# Changes to a minibinder against an Acinetobacter LprI-like protein

The target was the lysozyme inhibitor LprI-like N-terminal domain-containing protein from Acinetobacter.

Target sequence: MIAINKKMKIFISTIFISSCVFADKEILTCKPDSTVFNDILNCYLIDYKKNDKELNSVYQNKLSKLSKEAKGKLKVSQRNWIKKKEALCVANEDEYGRESHFEAIACQNEMTKERISFLRKY

Starting binder: MEAQAWFRFRGRRYLVLLAYDPERGKVRVVILNLFRPPDFAEAAEALRERLSRRLGVEIELRESESSPASGSERVIFEAPAPLEAVQEAASA

All structures and binding outcomes here were computed by a prediction model, not measured in experiments.

## Glutamate 65 to glutamine, proline 68 to tyrosine

Binder Glu65 only brushed target Ser18 and Ser19, while Pro68 grazed several target residues, including Tyr59 and Gln60. The candidate replacing both ranked worse, so the starting binder remained the working design. No reliable pose emerged to show which change was responsible.

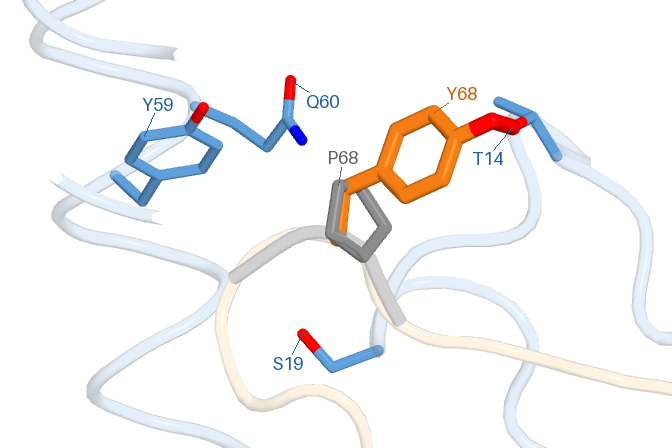
Proline 68 to tyrosine near target Tyr59 and Gln60, with the old side chain gray, the new one orange and target residues blue. Each close-up shows one of several predicted models, with close polar atoms joined by dashes; the text counts only contacts that most of the models share.

## Glutamine 4 to alanine

Gln4, on the binder's first strand, rested against target Asn38 and hydrogen-bonded to target Asn42. Alanine was predicted to weaken binding greatly and was dropped. The binder could not be placed confidently, perhaps because a methyl group cannot supply that polar contact.

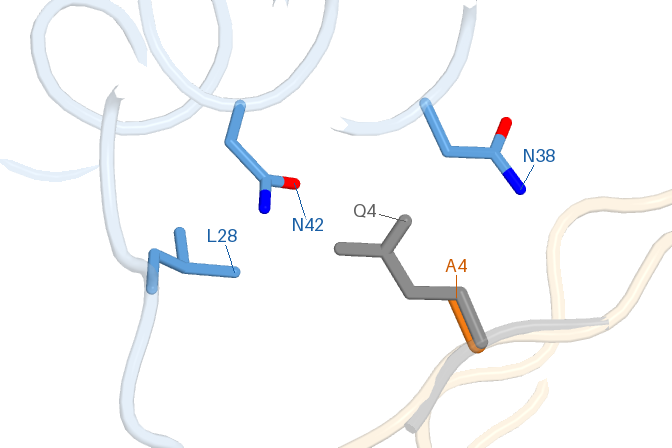
Glutamine 4 to alanine, laid onto the earlier pose beside target Asn38 and Asn42.

## Phenylalanine 35 to tyrosine, arginine 36 to proline

In a binder loop, Phe35 lay against target His101, Ala104 and Ile105, and Arg36 against target Glu86. Predicted binding improved, and both changes were kept. Tyr35 retained the packing, reached target Ala91 and hydrogen-bonded to His101's side chain and backbone, while Pro36 still met Glu86. The new hydroxyl, a stiffer loop or both may have helped.

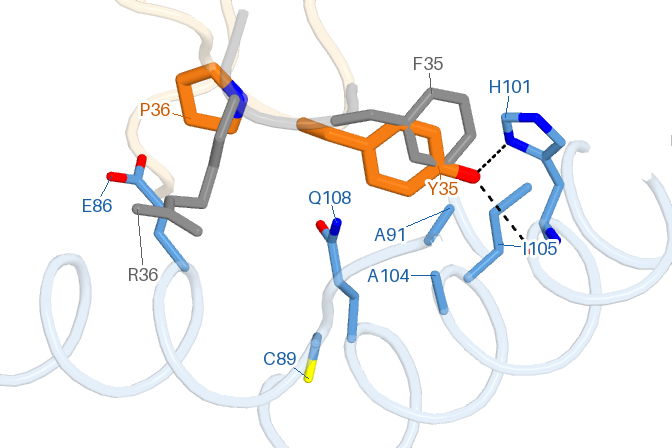
Phenylalanine 35 to tyrosine and arginine 36 to proline, with target Glu86, Ala91 and His101.

## Serine 66 to methionine

Ser66, on the binder's fourth strand, made only glancing contact with target Ser19. Methionine left predicted binding essentially unchanged and was not adopted. It found no lasting partner, suggesting this position contributed little.

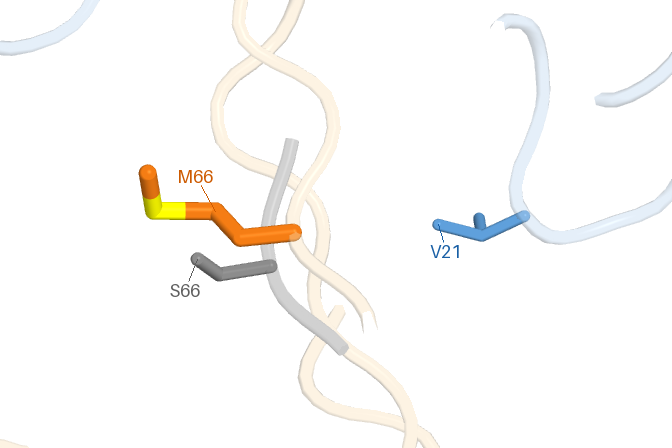
Serine 66 to methionine, with target Val21.

## Leucine 32 to valine

On the binder's third strand, Leu32 leaned on target Phe22. Valine was predicted to be tolerated, without gain, so leucine stayed. The smaller hydrophobic side chain apparently sufficed to reach Phe22, and binder Ser67 gained a hydrogen bond to target Asn56.

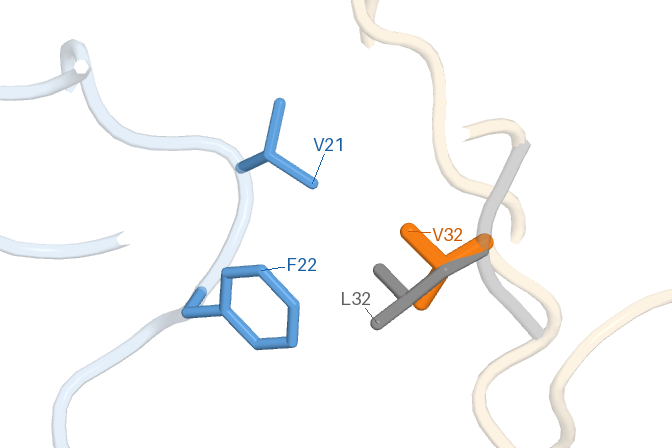
Leucine 32 to valine, beside target Val21 and Phe22.

## Tyrosine 35 to tryptophan, serine 70 to aspartate

Binder Tyr35 occupied the patch around target His101, while Ser70, in another loop, hydrogen-bonded to target Asp52 and, through its backbone, Lys85. This candidate ranked far worse and was discarded. Its pose was uncertain: tryptophan may have been too bulky, or Asp52 may have repelled the new aspartate.

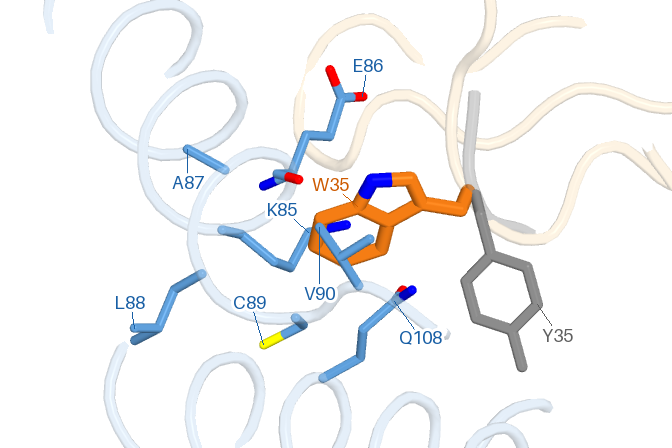
Tyrosine 35 to tryptophan, laid onto the earlier pose near target Glu86, Cys89 and Gln108.

## Serine 67 to asparagine

Ser67, on the binder's fourth strand, skimmed target Val21 and Asn56. Asparagine was predicted to strengthen binding and joined the working design. It packed against Asn56 and hydrogen-bonded to the side chain and backbone of target Asp52, probably helped by its longer reach.

The pose also shifted. Binder Arg13, Leu34 and Ser72 gained contacts with target Asp94, Leu45 and Asp52, respectively, while binder Leu32, Tyr35 and Ser72 lost their packing against target Phe22, Ile105 and Val21.

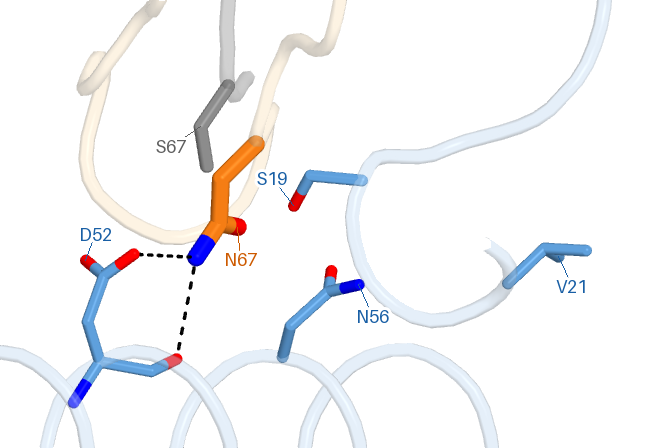
Serine 67 to asparagine, with target Asp52 and Asn56.

## Glutamine 4 to histidine

Binder Gln4 now hydrogen-bonded to both target Asn38 and Asn42. With histidine the binder was more likely to bind, by the model, and the change was carried forward. His4 kept the Asn38 packing but bonded only to Asn42. Contacts alone did not explain the gain, though a ring may hold its polar atoms more rigidly.

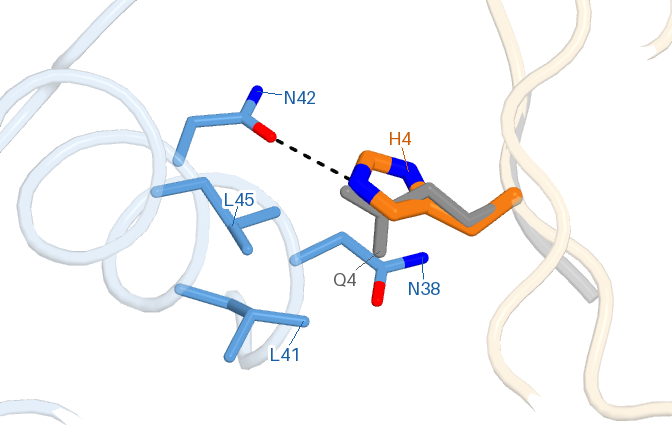
Glutamine 4 to histidine, beside target Asn38 and Asn42.

## Serine 72 to tyrosine

Ser72, on the binder's fifth strand, hydrogen-bonded to target Asp52. Tyrosine sharply reduced predicted binding and was rejected. No dependable pose remained, possibly because the ring could not fit where the small serine had.

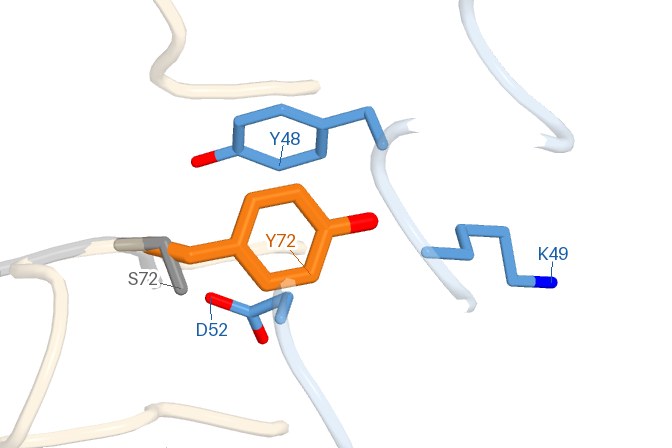
Serine 72 to tyrosine, near target Tyr48, Lys49 and Asp52.

## Proline 68 to tyrosine, glycine 71 to leucine

Binder Pro68 sat loosely by target residues including Gln60 and Ile82, and Gly71 also grazed Ile82. Replacing both was predicted to be very damaging, and neither change was kept. The binder's placement became unreliable. Added bulk or altered backbone preferences may have distorted this stretch.

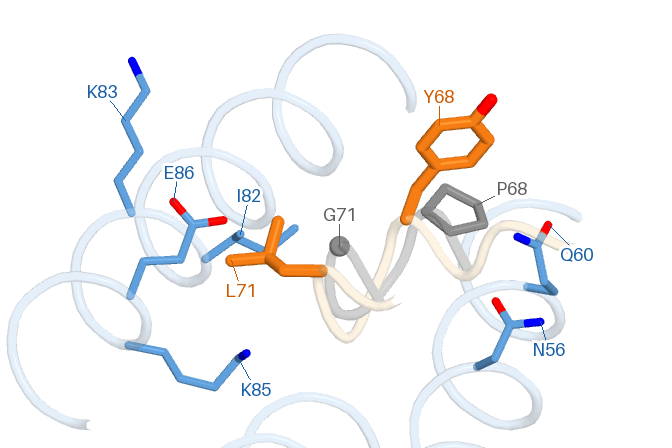
Proline 68 to tyrosine and glycine 71 to leucine, laid onto the earlier pose near target Gln60 and Ile82.

## Leucine 34 to alanine

The binder's loop residue Leu34 nestled against target Leu45 and Tyr48, its backbone hydrogen-bonding to target Gln108. The alanine candidate ranked far worse, so leucine remained. The model found no convincing pose, which suggested that the hydrophobic packing was an anchor.

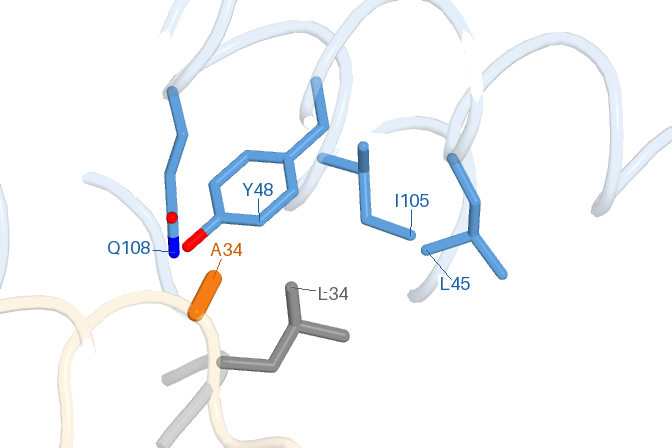
Leucine 34 to alanine, with target Leu45, Tyr48 and Gln108.

## Arginine 28 to tyrosine, asparagine 33 to leucine

Arg28, on the binder's third strand, lay against target Phe22 and hydrogen-bonded to its backbone; binder loop residue Asn33 brushed target Tyr48. Predicted binding was greatly reduced, and the pair was dropped. Neither replacement held a steady contact. Despite new packing elsewhere, binder Val30 and Arg74 lost hold of target Glu26, which may have compounded the loss at Phe22.

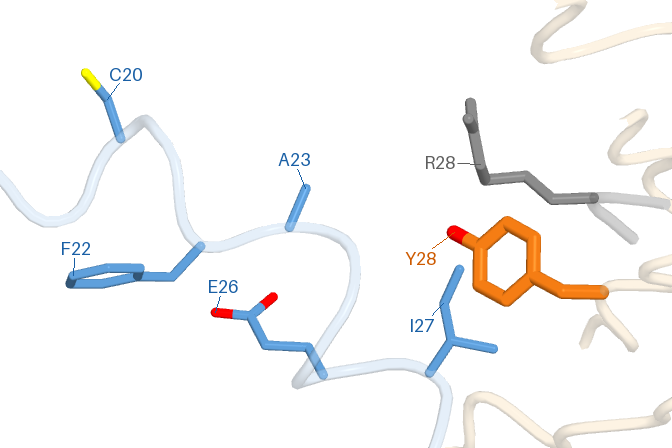
Arginine 28 to tyrosine, near target Phe22 and Glu26.

## Proline 22 to glutamate, proline 37 to glycine

Neither of these binder loop prolines touched the target consistently. The candidate ranked better and became the working design. The new residues had no steady partners either, so contacts did not explain the result.

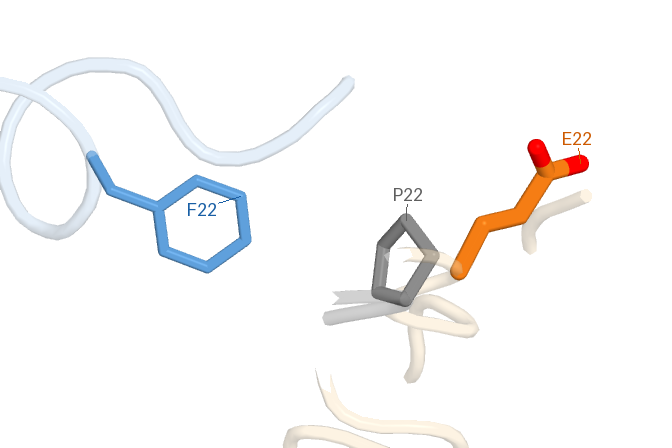
Binder proline 22 to glutamate, with target Phe22.

## Tyrosine 35 to aspartate, serine 64 to arginine

Binder Tyr35 contacted target Ala91, His101 and Ala104, whereas Ser64, on the fourth strand, had no regular partner. The changes were predicted to weaken binding and were set aside. Asp35 merely grazed Ala91, Arg64 stayed unengaged, and binder Arg13 lost its salt bridge to target Asp94. Losing the ring was a plausible cause, though it was not tested alone.

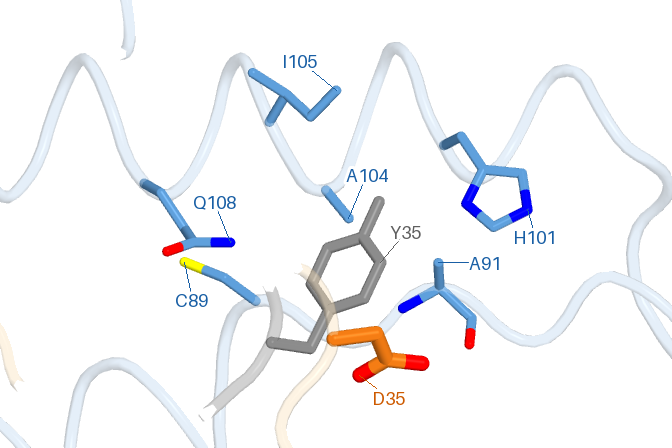
Tyrosine 35 to aspartate, with target Ala91, His101 and Ala104.

## Histidine 4 to leucine, leucine 61 to glutamate

Binder His4 engaged target Asn38 and Asn42; Leu61, on the fourth strand, made no lasting target contact. By the model, this candidate was less likely to bind, and it was not retained. Leu4 still met Asn38 but could not hydrogen-bond to Asn42, and binder Leu15 lost contact with target Leu41. This fitted a preference for a polar residue at position 4, although Glu61, still without a partner, may have contributed.

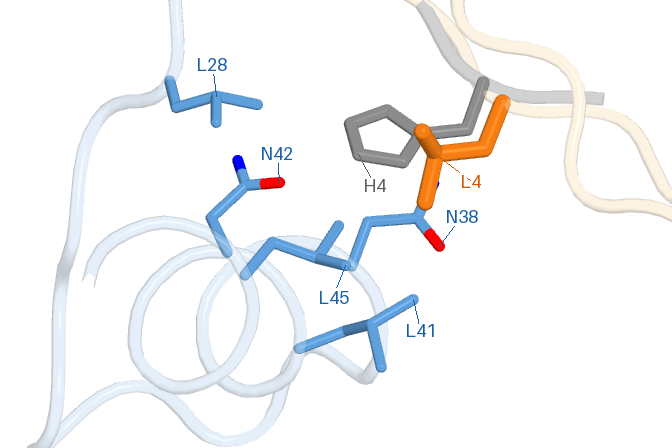
Histidine 4 to leucine, beside target Asn38, Leu41 and Asn42.

## Arginine 13 to lysine

Arg13, on the binder's second strand, formed salt bridges with target Glu93 and Asp94. The lysine candidate ranked about the same, and arginine stayed. Lys13 bridged only to Glu93, and binder Arg74 lost its bridge to target Asp24, suggesting that some of these charge pairs were dispensable.

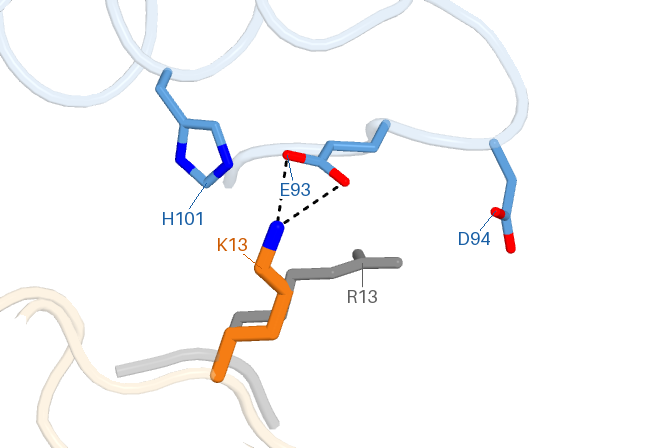
Arginine 13 to lysine, with target Glu93 and Asp94.

## The final design and what the predictions favored

The best design ranked far better than the start and carried the new residues His4, Glu22, Tyr35, Pro36, Gly37 and Asn67.

Final binder: MEAHAWFRFRGRRYLVLLAYDEERGKVRVVILNLYPGPDFAEAAEALRERLSRRLGVEIELRESESNPASGSERVIFEAPAPLEAVQEAASA

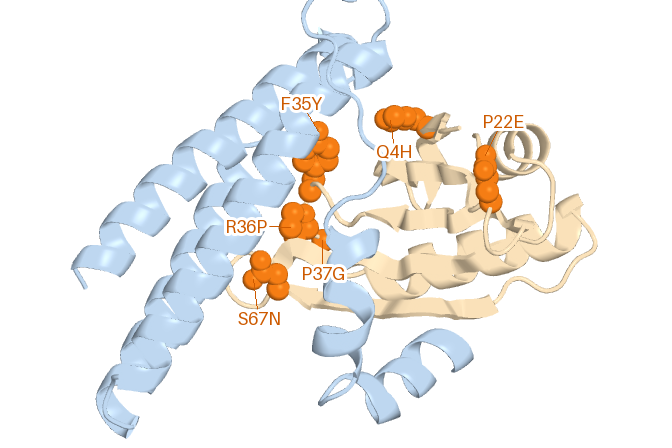
The final complex, with the target pale blue, the binder pale orange and changed side chains as orange spheres.

The predictions favored a hydrophobic anchor at binder position 34, against target Leu45 and Tyr48, and a tyrosine at 35, against target His101, though tyrosine's gain was seen only together with Pro36. They also favored a hydrogen-bonding side chain at binder position 4, with histidine the best tried, facing target Asn38 and Asn42. Target Asp52 was best served by the binder's compact, neutral, polar Asn67, Ser70 and Ser72. Either arginine or lysine suited binder position 13, opposite target Glu93.

The clearest changes to avoid, by the model, were alanine at binder position 4 or 34 and tyrosine at 72. Paired changes argued less directly against bulk at 68 and 71, aspartate at 70, tryptophan or aspartate at 35, leucine at 4, and replacing Arg28 and Asn33 together.